Mutating a minibinder against a nuclear transport factor 2 family protein

Target sequence: MSTEASCKLDIMEVMSRYALASDNKNYDLLRSLFSDDATISMQFDSDFLGGQGVHFDDPASFIAFVKETATVYRASQHLLGNPLIDVDGEVASIRVNLIGTAFYQDTSTPDTTLYGFYEVALAKMPGSWKIQKLTFTSIGSK

Starting binder sequence: MSETERYLKYLEGKLELLQRMLAFLISNPSDSAQTKAAIKAIRSKIKEVKRQIREAEREVERERRQ

The two are predicted to dock like this:
Amino acid sequence: MSTEASCKLDIMEVMSRYALASDNKNYDLLRSLFSDDATISMQFDSDFLGGQGVHFDDPASFIAFVKETATVYRASQHLLGNPLIDVDGEVASIRVNLIGTAFYQDTSTPDTTLYGFYEVALAKMPGSWKIQKLTFTSIGSK
Amino acid sequence: MSETERYLKYLEGKLELLQRMLAFLISNPSDSAQTKAAIKAIRSKIKEVKRQIREAEREVERERRQ
């Protein structure tokens, strides 16, 4: 049995690996963080898509979308901060802020920074915590 | 590079991202109302960004004449 503090550290590690996998374009690692039945939603701010969002019913479709759209960038950095974690037995949730900077393949295009936050539901599975639901909410970009 | 030229390049990057998002969603169709709404919003935003690019291009040209 893990302590509550130990579980919170493990959950932060899952989100740190999410950031690392995304930035390294390591889609095998990224896939490994999700349970098979996970769902993902991205909700965009009004300035980007008028408040519309995109929803994925499985991790494979989400990762395919990320893989395709990430081709415009040569590099990115997902910086996560201010985590708030609740653990209740073998389920947990985390809310964590994102400052995400992207560097375009075309070096004449200015770097861009995205501000937002993740809300993630996790379940303890043999060997690790897995993401069961992930929602990203955009606040804005510049 | 001027402020207007920087803004133009920013818009061009935004357009490329939007076009990639649209191409993906069209190539991976879904009957869900949310996906259809997203496609419609992306098409509309692409039109708006293209208009902004034309306006920025004209401003860059005006600045070069001064």
């Amino acid at each position: 049995m893990s302590t509550e503090a130990s579980c919170k550290l493990d959950i932060m590690e899952v989100m740190s690996r999410y950031a690392l996998a995304s930035d390294n374009k390591n889609y095998d690692l990224l896939r490994s963080l999700f349970s098979d039945d996970a769902t993902i939603s991205m909700q965009f701010d009004s300035d980007f898509l008028g408040g519309q969002g995109v929803h994925f019913d499985d991790p494979a479709s989400f990762i395919a979308f990320v893989k395709e759209t990430a081709t415009v960038y040569r590099a990115s950095q997902h910086l996560l901060g201010n985590p708030l974690i609740d653990v209740d037995g073998e389920v947990a949730s985390i809310r964590v802020n994102l400052i995400g900077t992207a560097f375009y393949q075309d070096t004449s295009t200015p770097d861009t920074t995205l501000y937002g936050f993740y809300e993630v539901a996790l379940a303890k599975m043999p060997g690790s915590w897995k993401i069961q639901k992930l929602t990203f909410t955009s606040i804005g970009s510049k | 590079m001027s402020e207007t030229e920087r803004y133009l390049k920013y818009l061009e990057g935004k357009l490329e991202l939007l076009q990639r998002m649209l191409a993906f969603l069209i190539s991976n169709p879904s009957d869900s109302a949310q996906t259809k709404a997203a496609i419609k919003a992306i098409r509309s935003k692409i039109k708006e960004v293209k208009r902004q690019i034309r306006e920025a291009e004209r401003e860059v040209e005006r600045e070069r004449r001064q």

The target was a nuclear transport factor 2 family protein from Gammaproteobacteria, and the binder was a 66-residue miniprotein that met it with two helices. The site included a hydrophobic patch made of the target's Phe44, Phe48, Leu49 and Phe65, a helical stretch bearing Glu68, Thr69, Thr71 and Val72, a segment from Gln52 to His55, and a loop around Pro110. Every structure and outcome described here came from computer prediction, with no laboratory measurement behind it.

In the starting design, the binder's first helix laid Leu18 and Met21 on the hydrophobic patch, set Phe24 against the target's Ala64, Phe65 and Glu68, and approached the loop with its early turns. The second helix placed Ile42 on the target's Leu49, while its Lys45 lay along Phe48 and Leu49 and hydrogen-bonded to the backbone of Asp47. Each round mutated the binder and compared the result with the best design so far.

Round 1. Ala37Lys, in the second helix, left the modelled interface essentially unchanged. The alanine had only grazed the target's Gln52, and the much longer lysine did no more than that. Binder Gln34 picked up a contact with the target's Gly53, without evident benefit. Position 37 seemed to lie at the rim, where a flexible side chain could remain in solvent. The starting design was retained.

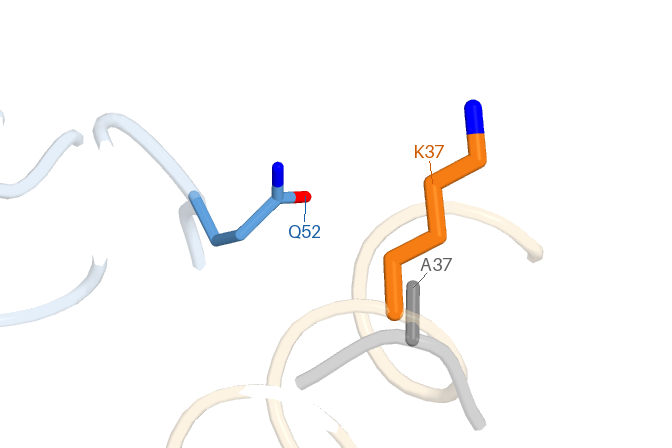
Ala37Lys beside the target's Gln52, with the old side chain in gray, the new one in orange and target residues in blue. Only one of the repeated predictions is pictured each time, with dashes for its possible hydrogen bonds; the text follows the consensus of the predictions, so the two can differ.

Round 2. With Ser27Arg, near the end of the first helix, the modelled interface improved. The short serine had made no consistent contact with the target, whereas arginine reached Glu68 and formed a salt bridge. The likely advantage was a long side chain that brought positive charge near this acidic residue. The mutant became the best design so far.

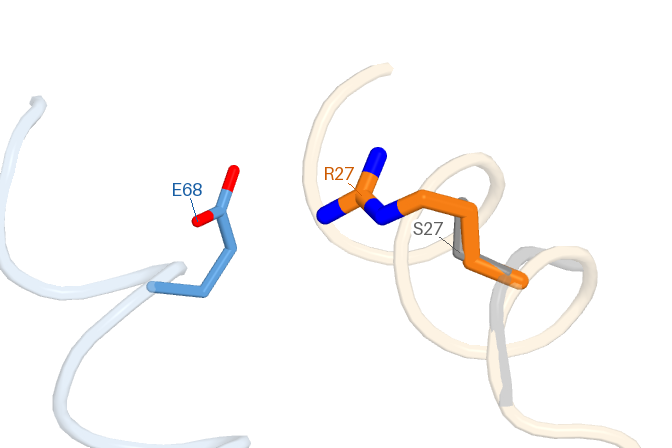
Ser27Arg and the target's Glu68.

Round 3. Leu17Gln, in the middle of the first helix, made the modelled interface deteriorate sharply. Leucine had rested against the target's Thr69; glutamine gave up that contact and hydrogen-bonded to Tyr73 instead. A polar amide must shed water to enter an interface, and the new bond probably could not repay both that cost and the loss of a hydrophobic side chain. Leu17 was kept.

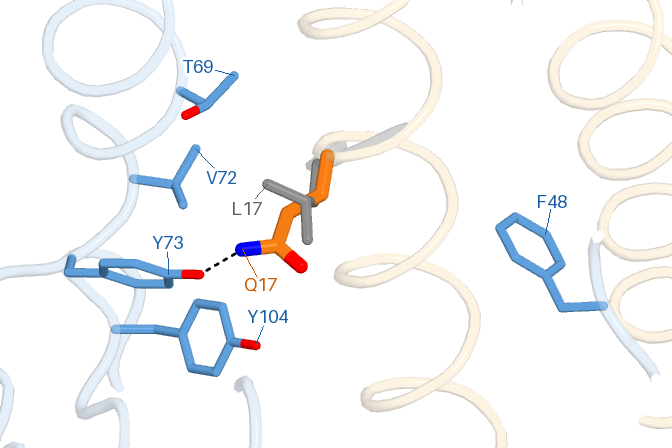
Leu17Gln among the target's Phe48, Thr69, Val72, Tyr73 and Tyr104.

Round 4. Lys9Val, early in the first helix, was expected to hurt binding severely. The lysine had lain against Ser108 and Pro110 in the target's loop. With valine, the binder could not be placed on the target with confidence, so there were no reliable new contacts to examine. Valine is short, branches close to the backbone and suits helices less well than lysine, but whether any of this caused the result remained uncertain. The mutation was discarded.

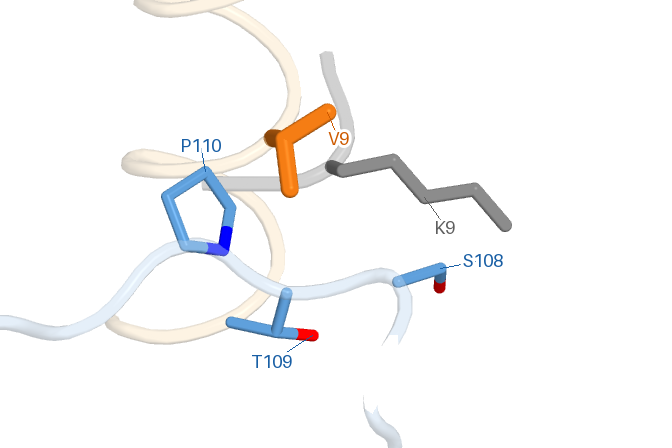
Lys9Val near the target's Ser108, Thr109 and Pro110.

Round 5. The modelled interface deteriorated with Arg27Thr. The salt bridge to the target's Glu68 disappeared, and threonine found no lasting contact to replace it. Like the original serine, it is short and uncharged, which supported the idea that this position benefited from reach, positive charge or both. Arg27 stayed.

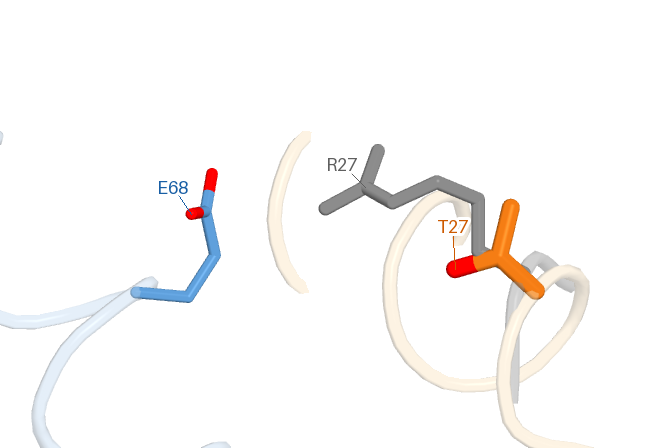
Arg27Thr and the target's Glu68.

Round 6. Ala38Val, in the second helix, was expected neither to help nor to hurt. Alanine had brushed the target's Gln52, Gly53 and Val54, while the larger valine sat firmly against Phe44, Gln52 and Gly53. Meanwhile, binder Leu25 lost its contact with the target's Val54. The local gain may have been offset by that loss, a reason to inspect the neighbours of any mutated residue. The design kept Ala38.

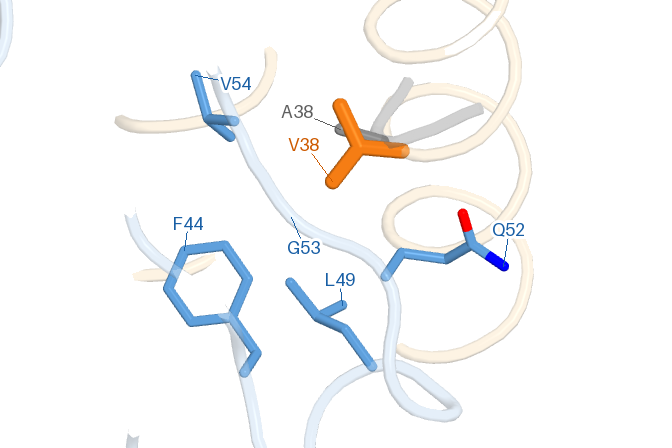
Ala38Val with the target's Phe44, Leu49, Gln52, Gly53 and Val54.

Round 7. After Met21Ile, in the first helix, the modelled interface deteriorated. Methionine had touched the target's Phe44, Phe48 and Phe65. Isoleucine held on to Phe48 and Phe65 but no longer reached Phe44, and binder Leu17 came away from the target's Thr69. Both side chains are hydrophobic, so shape was the probable difference: unbranched, flexible methionine can extend between aromatic rings where the stubbier isoleucine cannot. Met21 was retained.

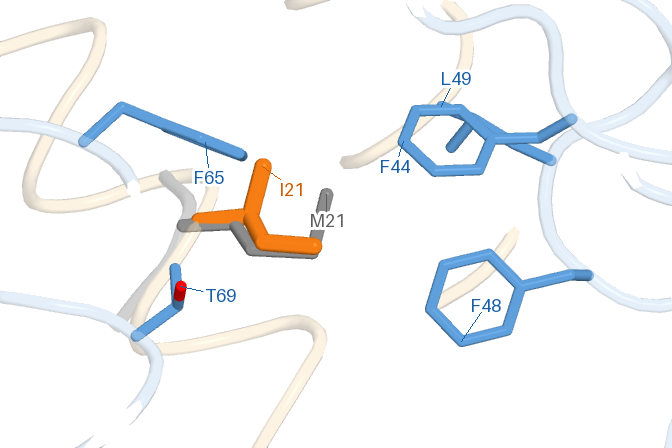
Met21Ile with the target's Phe44, Phe48, Leu49, Phe65 and Thr69.

Round 8. Arg27Lys made no appreciable difference to the modelled interface. This was despite the loss of the salt bridge to the target's Glu68, and despite lysine making no persistent contact of its own. The contacts alone therefore did not explain why lysine was tolerated when threonine was not. Perhaps a positive charge near Glu68 was sufficient without a fixed pairing, or perhaps both long residues simply suited the helix better. Arginine remained in place.

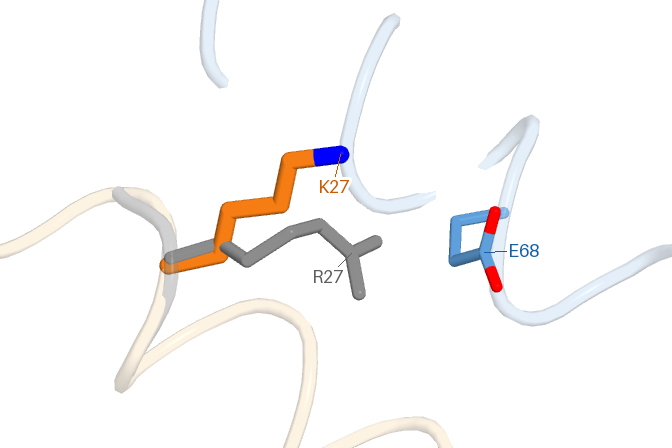
Arg27Lys and the target's Glu68.

Round 9. Ala41Asn, in the second helix, was expected to hurt binding. Alanine had fitted against the target's Leu49 and Gln52. Asparagine kept the Gln52 contact but exchanged the packing on Leu49 for a hydrogen bond to that residue's backbone. As at position 17, an added hydrogen bond did not mean a better design. A larger, polar side chain probably fitted poorly where the helix ran close to the target, and Ala41 was kept.

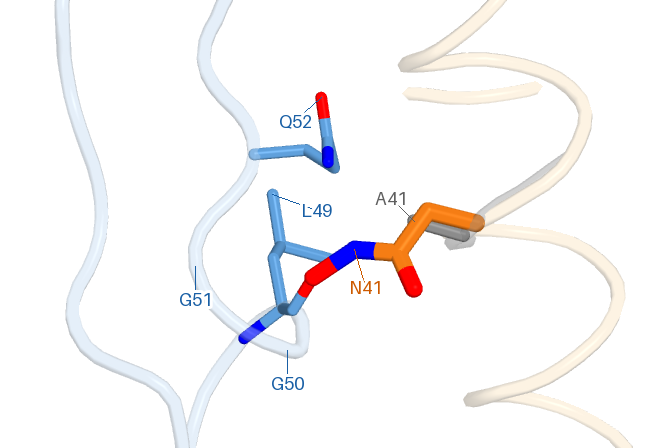
Ala41Asn beside the target's Leu49, Gly50, Gly51 and Gln52.

Round 10. Arg20Gly, in the first helix, brought a large deterioration in the modelled interface. In the best design so far, this arginine hydrogen-bonded to the target's Thr71 and lay across Val72, using both its polar tip and its hydrocarbon stem. Glycine, with no side chain, did neither, and binder Leu17 also lost touch with the target's Thr69. Glycine tends to destabilize helices as well, so lost contacts and a looser backbone may both have contributed. The mutation was not carried forward.

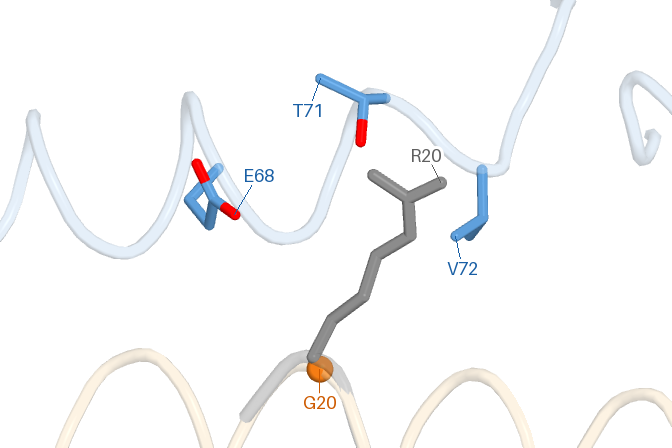
Arg20Gly with the target's Glu68, Thr71 and Val72.

Round 11. The modelled interface held steady with Arg6Met, near the start of the first helix. Arginine had rested on the target's Pro110, which methionine only skimmed. Neither the charge nor close packing at this outlying position appeared to matter much. The design kept Arg6.

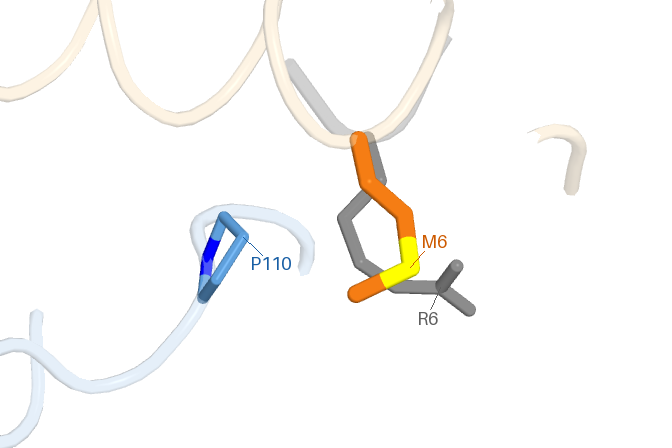
Arg6Met and the target's Pro110.

Round 12. Tyr10Lys, also in the first helix, was expected to help binding. The tyrosine had made only glancing contact with the target's Pro110 and Thr112. Lysine hydrogen-bonded to the backbone of the target's Lys142, and the neighbouring binder Lys9 gained a hydrogen bond to Ser108. A slender, flexible side chain ending in a hydrogen-bond donor seemed to suit this polar edge better than a bulky ring. This design, carrying Tyr10Lys/Ser27Arg, became the best so far.

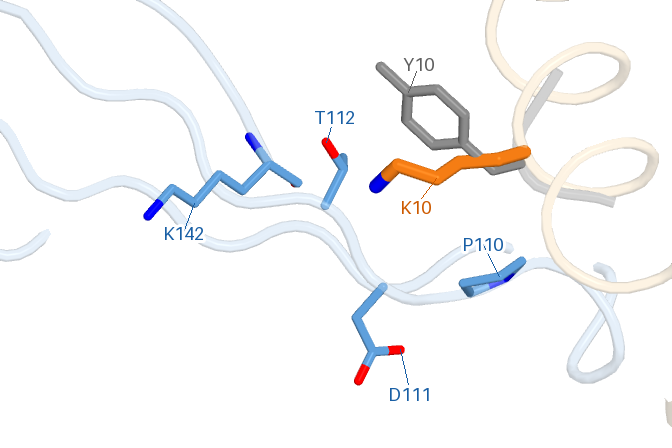
Tyr10Lys with the target's Pro110, Asp111, Thr112 and Lys142.

Round 13. Ala41Arg caused the modelled interface to deteriorate. In place of alanine's close fit against the target's Leu49 and Gln52, arginine trailed loosely along the stretch from Leu49 to Gln52. Other contacts shifted too: binder Lys14 gained a hydrogen bond to the backbone of the target's Asp47 and binder Leu17 met Phe48, while binder Lys9 lost its bond to Ser108. Together with the asparagine result, this suggested that position 41 had little room for a larger polar residue. Alanine stayed.

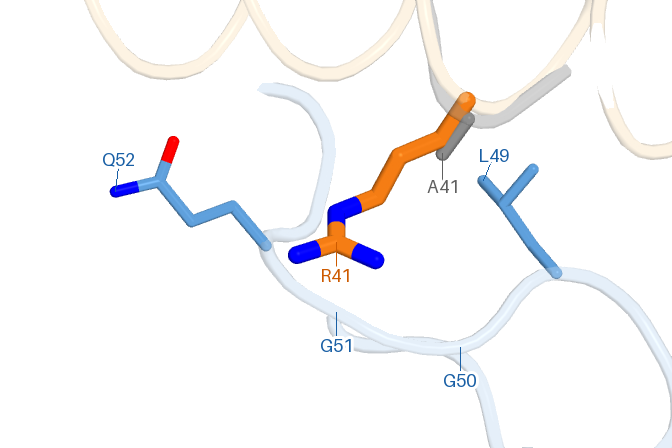
Ala41Arg beside the target's Leu49, Gly50, Gly51 and Gln52.

Round 14. Arg27Lys, now tested alongside Lys10, again left the modelled interface about the same. The salt bridge to the target's Glu68 vanished as before, with nothing stable in its place, and this time binder Leu17 also lost its contact with the target's Thr69. Neither contact appeared indispensable, which suggested that the Thr69 contact alone did not account for the outcomes of rounds 3, 7 and 10. Arg27 was retained.

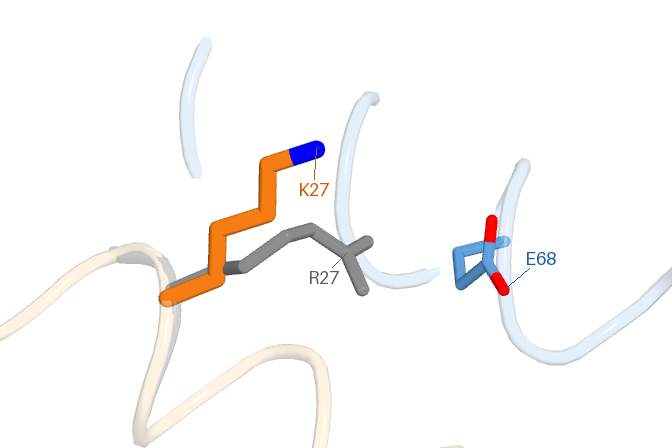
Arg27Lys and the target's Glu68.

Round 15. Arg6His was expected to have little effect on binding. Histidine rested on the target's Pro110 much as arginine had. Elsewhere, the backbone of binder Gly13 gained a hydrogen bond to the target's Tyr104, while binder Lys9 lost its bond to Ser108 and binder Leu17 left Thr69. These shifts either balanced out or mattered little. Position 6 had now accepted quite different side chains, and the arginine was left in place.

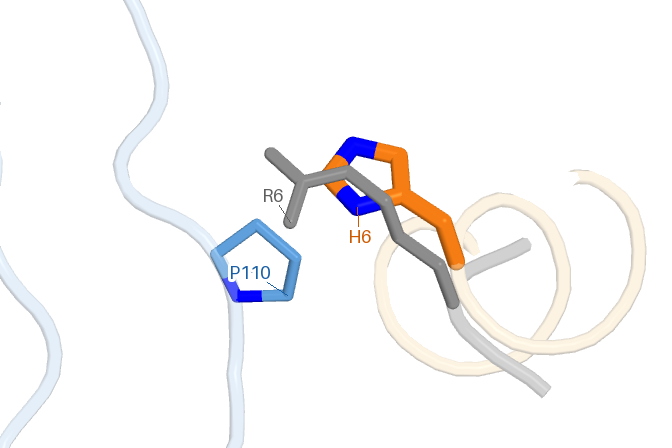
Arg6His and the target's Pro110.

Round 16. The modelled interface improved with Thr35Asn, early in the second helix. Threonine had scarcely reached the target's His55, whereas asparagine hydrogen-bonded to its backbone. An amide side chain is a natural partner for the exposed backbone of a strand. Unlike the amides tried at positions 17 and 41, this one displaced no close packing, which may be why its bond paid off. The mutant became the best design so far.

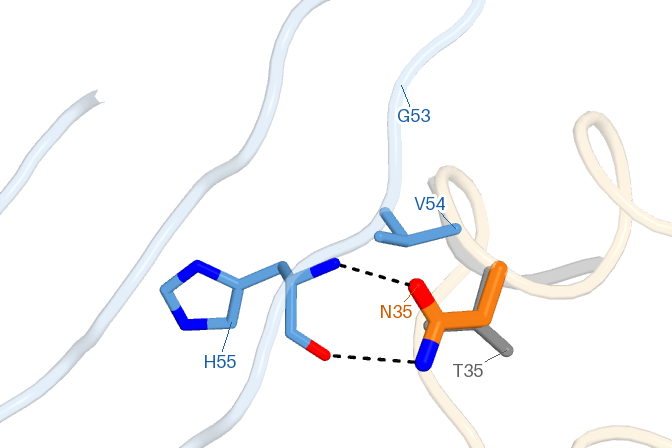
Thr35Asn with the target's Gly53, Val54 and His55.

Round 17. Lys47Glu, further along the second helix, produced no real change in the modelled interface. Neither residue made sustained contact with the target, which probably explains why reversing the charge mattered so little. Binder Ala41 lost its packing on the target's Leu49 without an apparent penalty, hinting that small size mattered more there than that particular contact. The mutation was not adopted.

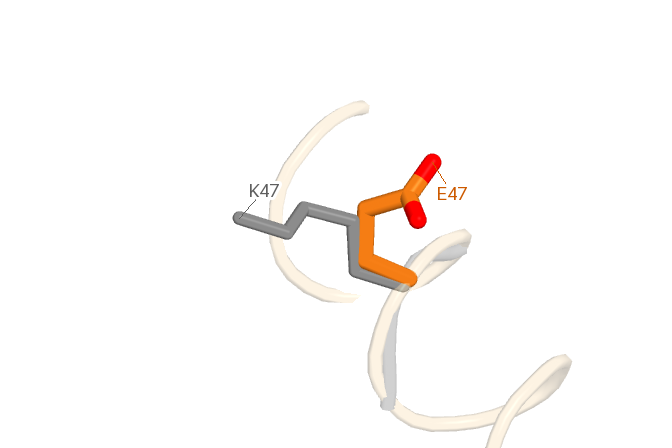
Lys47Glu, with no target residue close enough to be drawn.

The best design overall came from round 16 and carried Tyr10Lys/Ser27Arg/Thr35Asn. Its modelled interface was greatly improved over the starting one and was predicted with confidence. In this complex, binder Lys10 also packed against the target's Pro110 and hydrogen-bonded to the backbone of Asp111 as well as Lys142.

Final binder sequence: MSETERYLKKLEGKLELLQRMLAFLIRNPSDSAQNKAAIKAIRSKIKEVKRQIREAEREVERERRQ

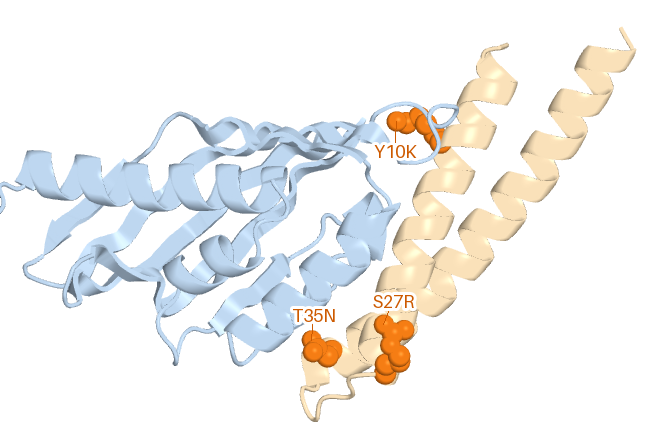
The whole final complex, with the target in pale blue, the binder in pale orange and the side chains that differ from the start as orange spheres.

For this target, the predictions favored a hydrophobic centre with carefully placed polar contacts around it. In the centre, they preferred leucine at binder position 17 and flexible methionine at 21, reaching the target's Phe44, Phe48 and Phe65. Binder Leu18, Phe24, Ile42 and Lys45 completed that surface, although they were never mutated. Beside it, binder Arg20 engaged the target's Thr71 and Val72, and a small alanine suited position 41.

At the edges, the predictions favored lysines at binder positions 9 and 10 against the target's Pro110 loop and Lys142, arginine or lysine at 27 near Glu68, and asparagine at 35 against the backbone of His55. Positions 6, 37, 38 and 47 tolerated the substitutions tried but gained nothing from them. The predictions argued against trading close packing for a hydrogen bond, putting short or branched residues in place of the long side chains at 9, 20, 21 and 27, and crowding position 41 with a larger polar residue.